Client: The target is phosphocarrier protein HPr from Planctomycetaceae: MMEPRHIEMGDLHSCSEEVIVNLEHGLHLVPCSKIAELARSHECEIHIRKLDQVVDAKAVFDLMTLRADQGTHLIIEAEGPFAEQAVQQMRDLFENDFYVDRSRPS

The starting nanobody, numbered sequentially, is: EVQLVESGGGLVQPGGSLRLSCAASGFTLSIYRMSWVRQAPGKGLEWIGRISLWGSTAYNPSLQSLVTISRDNSKNTLYLQMNSLRAEDTATYYCARIEPLTLEFDYWGQGTTVTVSS

This is the structural model for those sequences.
Amino acid sequence: MMEPRHIEMGDLHSCSEEVIVNLEHGLHLVPCSKIAELARSHECEIHIRKLDQVVDAKAVFDLMTLRADQGTHLIIEAEGPFAEQAVQQMRDLFENDFYVDRSRPS
Amino acid sequence: EVQLVESGGGLVQPGGSLRLSCAASGFTLSIYRMSWVRQAPGKGLEWIGRISLWGSTAYNPSLQSLVTISRDNSKNTLYLQMNSLRAEDTATYYCARIEPLTLEFDYWGQGTTVTVSS
């Protein structure tokens, strides 16, 4: 009988959070470019997971392969220097619809 | 079905080296962070270290100079290299998978036993 086990890890530079795509047209090129720009401003490793698909958040075209529609749940995974700040900034980006002011529907 | 199977344990003399293997099946090893953990006889669990998706590692500071974690994605296998072994390194060694959201261990192997004795 296997019991769940919890062990305190000595790594203080890991952070993961769930986010949701709220954009009507999903993660198209503009939001993916903003994700990559933010991710590249951080030294830590940053990945975005959709189910079993995991991509480098610093690579625009890899992000496009997620094909994340409106309502899609993703996990932001960061590891390394300032990982918590990176995840917080990513969460803010998703919650504010990527500040996509230049992609106006008009 | 997710499975983790450790191997490579055995009897080794003090100062010796040993490489343990953890064969993963039922999932792709390279898209999960993986850890090694050990339990000495009569002791609690001790975290050894972990490897990230892109291969960066972090170690328990007390073990950092003695261990190296690596993996071979083509074989879906995780490794633990141990050097300069001492009697206090006698333990059962486990590999464990880290759940991506909770960051807790969700699957464990059965363990492989290392005995360091003259």

Consultant: All structures and outcomes here are predictions, untested by experiment.

Client: The first mutant swaps P to L at position 100 and L to F at position 101, in CDR3. What happens?

Consultant: P100 rests against target R49 and hydrogen-bonds through its backbone to target S16, while L101 contacts target E17, E18 and I75. The pair is predicted to be strongly deleterious. No reliable binding arrangement emerges, so contacts cannot explain why. The starting design remains the reference.

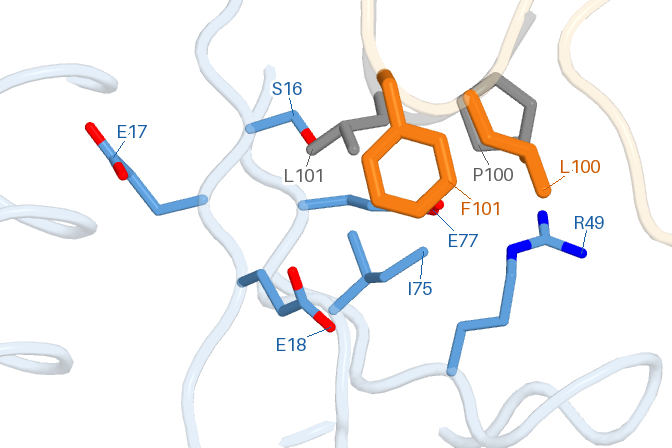
Swaps at positions 100 and 101 near target S16, E18 and R49, with old side chains gray, new ones orange and target residues blue. These views use one predicted model apiece and draw its polar contacts as dashes; the discussion ignores those that don't recur across predictions.

Client: What about P to Q at position 100 alone?

Consultant: Replacing that proline beside target S16 and R49 is expected to hurt badly. Again the binder cannot be placed with confidence. Perhaps glutamine is too long here.

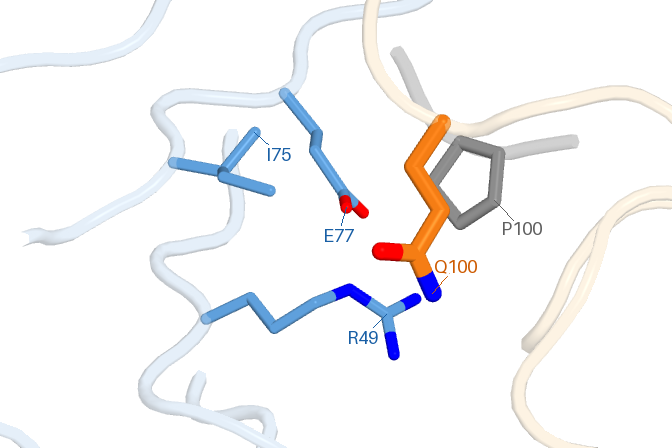
P to Q at position 100, near target R49, I75 and E77.

Client: And R to H at position 50, in CDR2?

Consultant: R50 forms salt bridges with target D11 and E79. The swap is predicted to be neutral and is not kept. Histidine gives up both bridges but hydrogen-bonds to E79, which may compensate.

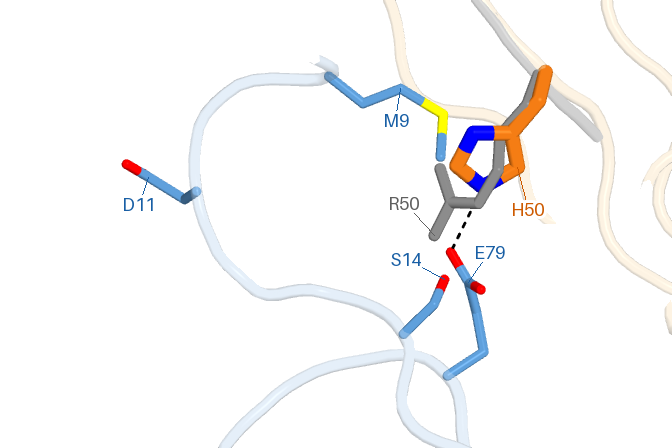
R to H at position 50, near target D11 and E79.

Client: How does F to L at position 105 fare?

Consultant: This CDR3 phenylalanine lies against target I7. The modelled interface is about as good as before, so the reference stands. Leucine still covers I7 and adds a backbone hydrogen bond with target R5, suggesting the ring is dispensable.

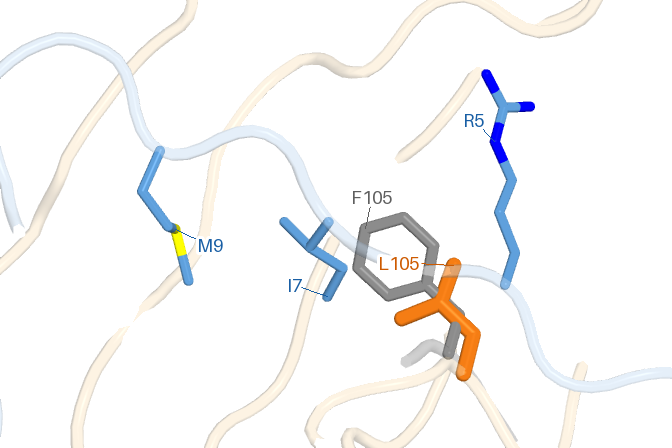
F to L at position 105, near target R5, I7 and M9.

Client: What of L to I at position 103?

Consultant: L103, in CDR3, lies along the target strand from S14 to S16. The swap is computed to be neutral and is set aside. Isoleucine touches the same residues, probably because its size and hydrophobicity are similar.

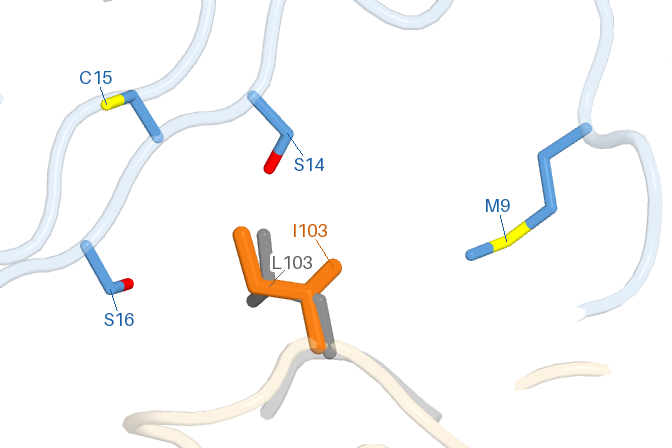
L to I at position 103, near target S14, C15 and S16.

Client: And W to I at position 54?

Consultant: This CDR2 tryptophan contacts target E45, H47 and D56, hydrogen-bonding to H47. The mutant is expected to be a stronger binder and becomes the reference. Isoleucine touches only E45, and binder S56 loses its hydrogen bond to that residue, so the contacts do not explain the gain.

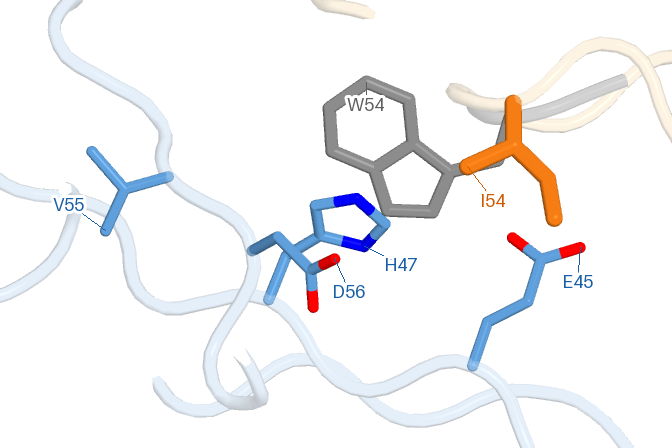
W to I at position 54, near target E45, H47 and D56.

Client: What about A to H at position 58 with F to L at position 105?

Consultant: A58, in CDR2, only grazes target L12, while F105 now contacts target I7 and M9. The pair is predicted to be beneficial, and both swaps join the reference. H58 hydrogen-bonds to target E79, and L105 adds its backbone bond with target R5. Binder R33 and S56 gain bonds to target S16 and E45, respectively. Since the leucine was neutral earlier, histidine may matter more, but it is not tested alone.

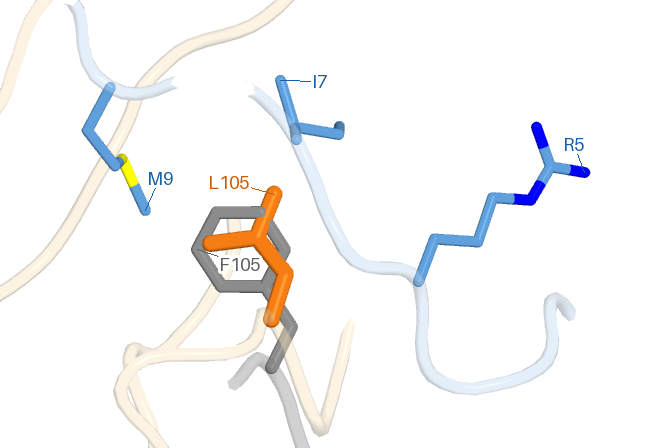
F to L at position 105, with target R5, I7 and M9.

Client: Suppose we take R to K at position 33 and L to D at position 53?

Consultant: R33, in CDR1, hydrogen-bonds to target S14 and S16 and pairs with target E79. L53, in CDR2, leans on target H47. The modelled interface deteriorates sharply. Lysine instead forms a salt bridge with target E77, and aspartate puts a negative charge near that same glutamate. Lost bonds and repulsion could both contribute.

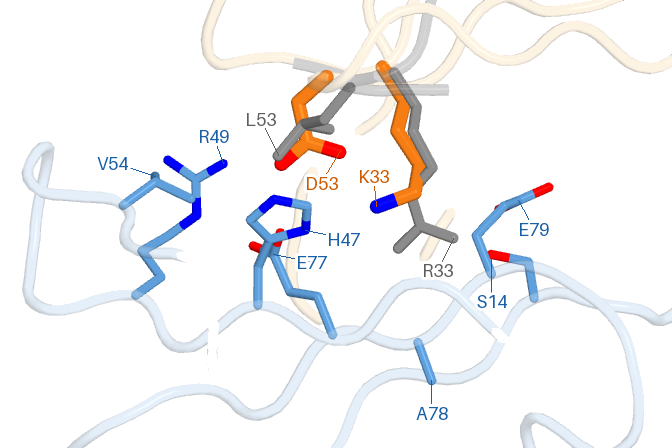
Swaps at positions 33 and 53, near target S14, H47, E77 and E79.

Client: And L to G at position 101?

Consultant: This leucine covers target E17, E18 and I75. Removing it is computed to be highly unfavorable. No dependable complex results; glycine presumably sacrifices packing and loosens the loop.

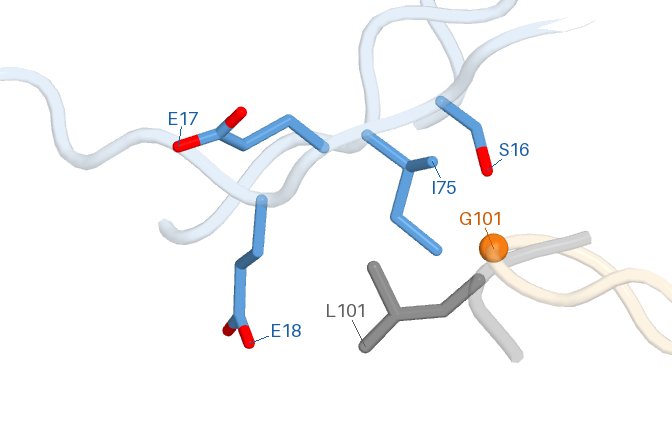
L to G at position 101, near target E17, E18 and I75.

Client: How about P to N at position 100 with L to F at position 105?

Consultant: P100 meets target S16 and R49, and L105 meets target R5, I7 and M9. This mutant is expected to be a much weaker binder. Asparagine keeps proline's contacts and adds a hydrogen bond to R49, while phenylalanine loses the backbone bond to R5. That hardly explains so large a drop, and neither swap can be singled out.

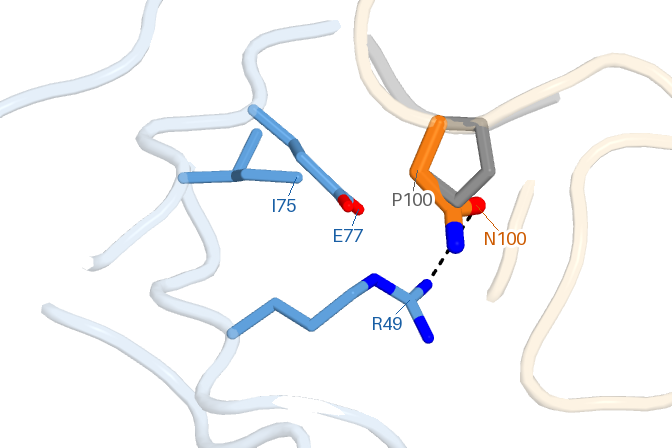
P to N at position 100, near target R49, I75 and E77.

Client: What follows from R to Y at position 50 and S to R at position 52?

Consultant: In CDR2, R50 pairs with target D11 and E79, and S52 hydrogen-bonds to target E45. Together the swaps are expected to hurt greatly. Tyrosine hydrogen-bonds to E79 and the new arginine forms a salt bridge with it, but the D11 bridge and serine's bond disappear. Binder S56 and H58 also lose hydrogen bonds, possibly through crowding.

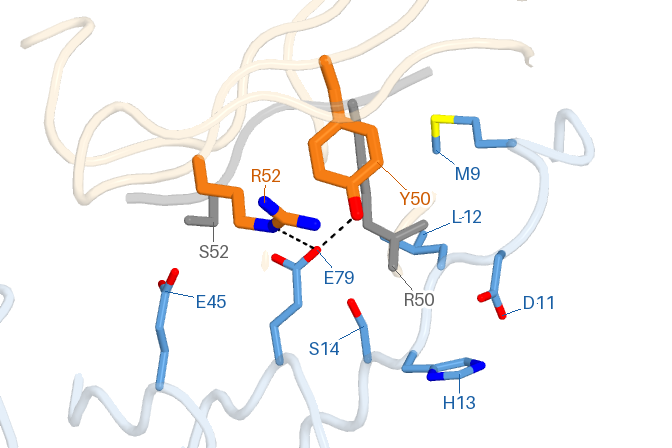
Swaps at positions 50 and 52, near target D11, E45 and E79.

Client: And Y to Q at position 32 with L to H at position 101?

Consultant: Y32, in CDR1, hydrogen-bonds to target D52, and L101 sits on target E17, E18 and I75. The combination is predicted to be severely deleterious. There is no trustworthy arrangement to inspect. Polar histidine may replace leucine poorly, though either swap could be responsible.

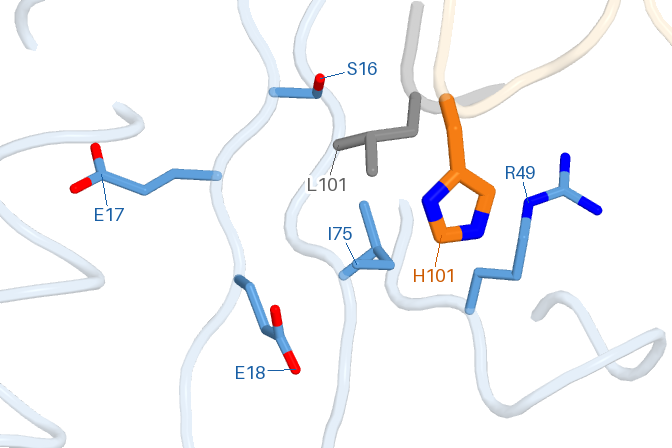
L to H at position 101, near target E17, E18 and I75.

Client: What about L to F at position 101 with D to A at position 106?

Consultant: L101 occupies that same patch, while D106, also in CDR3, just brushes target P4. The modelled interface deteriorates markedly. Phenylalanine keeps target E17 and E18 but loses I75, alanine makes no lasting contact, and binder R33 loses its bond to target S16. The ring may fit poorly, but its effect is not isolated.

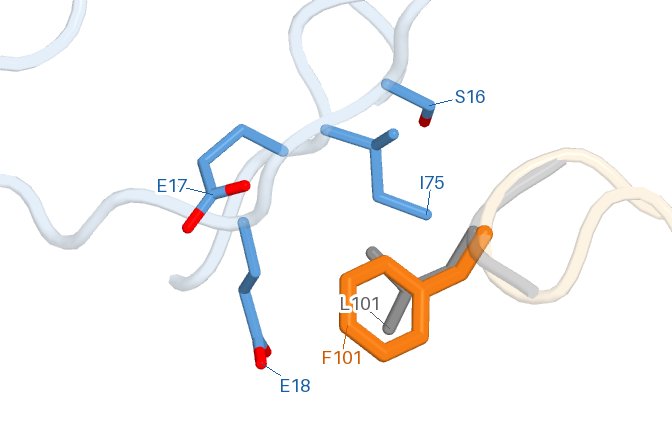
L to F at position 101, near target E17, E18 and I75.

Client: How does Y to H at position 32 do?

Consultant: Tyrosine supplies the hydrogen bond to target D52. The swap is predicted to be neutral and is not adopted. Histidine only skims target R49 and D52, suggesting that bond contributes little.

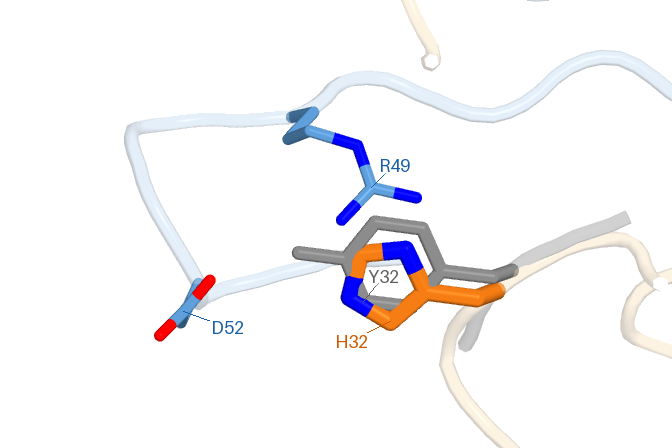
Y to H at position 32, near target R49 and D52.

Client: And P to A at position 100?

Consultant: Proline contacts target S16 and R49. The swap is expected to make little difference, leaving the reference unchanged. Alanine preserves both contacts. Since every mutant with a larger residue here fares badly, compactness probably matters more than the ring.

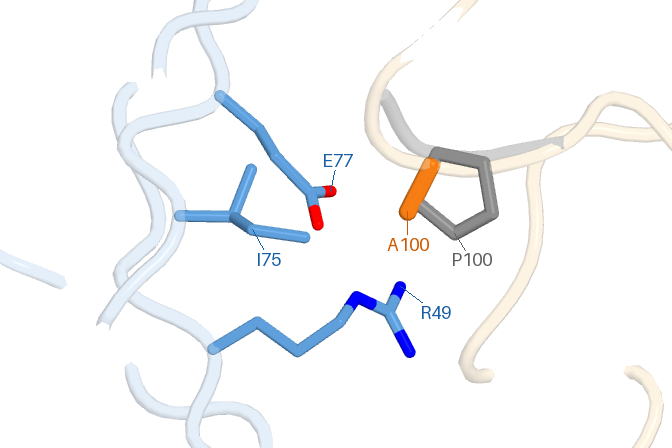
P to A at position 100, near target R49, I75 and E77.

Client: What about L to D at position 103?

Consultant: Leucine lines target S14, C15 and S16. The swap is computed to be unfavorable. Aspartate makes only glancing contact with target H6, M9 and S14, while binder R33 loses target S16 and binder L101 loses target E18. Burying a charge against this strand is probably costly.

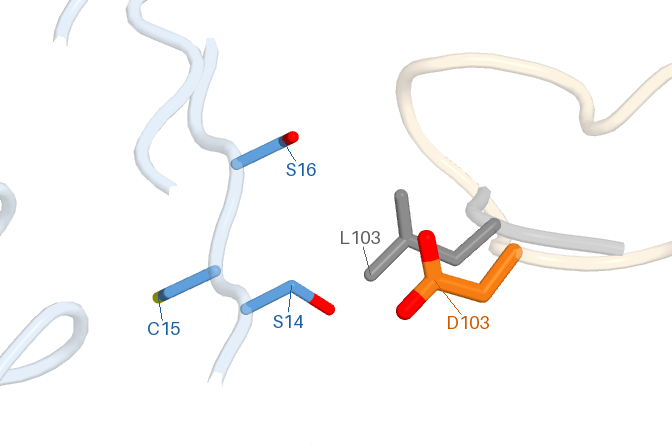
L to D at position 103, near target S14, C15 and S16.

Client: And S to K at position 52 with P to A at position 100?

Consultant: S52 bonds to target E45 and touches E79, while P100 meets target S16 and R49. The mutant is expected to be a weaker binder. Alanine retains proline's contacts, but lysine loses the E45 bond, and binder H58 loses its bond to E79. Alanine alone is neutral, so lysine's bulk is the likelier cause.

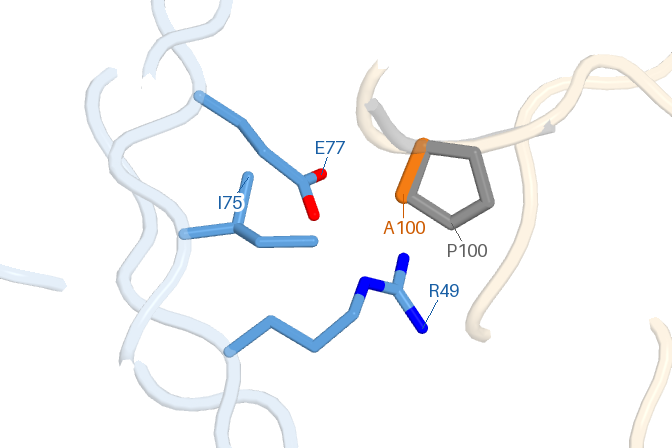
P to A at position 100, with target R49, I75 and E77.

Client: Which design is best overall?

Consultant: The one carrying W to I at position 54, A to H at position 58 and F to L at position 105. It is expected to be a much stronger binder than the start, with moderate confidence in its modelled interface. Its sequence is: EVQLVESGGGLVQPGGSLRLSCAASGFTLSIYRMSWVRQAPGKGLEWIGRISLIGSTHYNPSLQSLVTISRDNSKNTLYLQMNSLRAEDTATYYCARIEPLTLELDYWGQGTTVTVSS

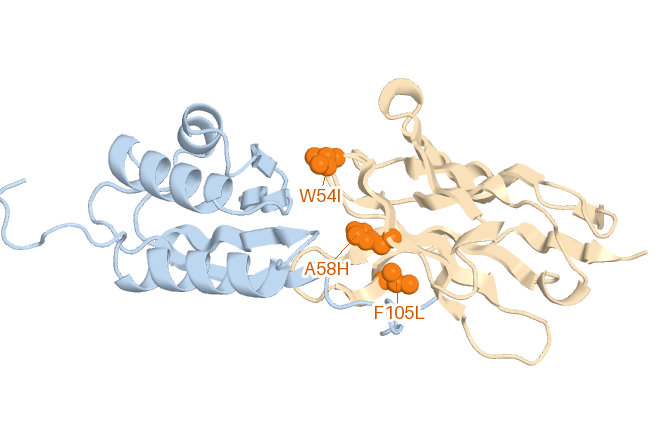
The final complex, with the target pale blue, the binder pale orange and changed side chains as orange spheres.

Client: What does this target want from a binder?

Consultant: The predictions favor a CDR3 with compact proline or alanine at position 100, leucine at 101, and leucine or isoleucine at 103, set against the target's strands. Hydrophobic L105 and framework L45, W47 and W108 cover the target loop around I7 and M9.

Facing acidic target D11, E45 and E79, they favor positive charges and hydrogen-bond donors: arginine at 33, arginine or histidine at 50, serines at 52 and 56, and histidine at 58. Isoleucine is preferred over tryptophan at 54.

They argue against larger residues at 100, glycine at 101, aspartate at 103 and long basic side chains at 52. Rings at 101, lysine at 33 and aspartate at 53 also look risky, though that evidence comes only from paired swaps.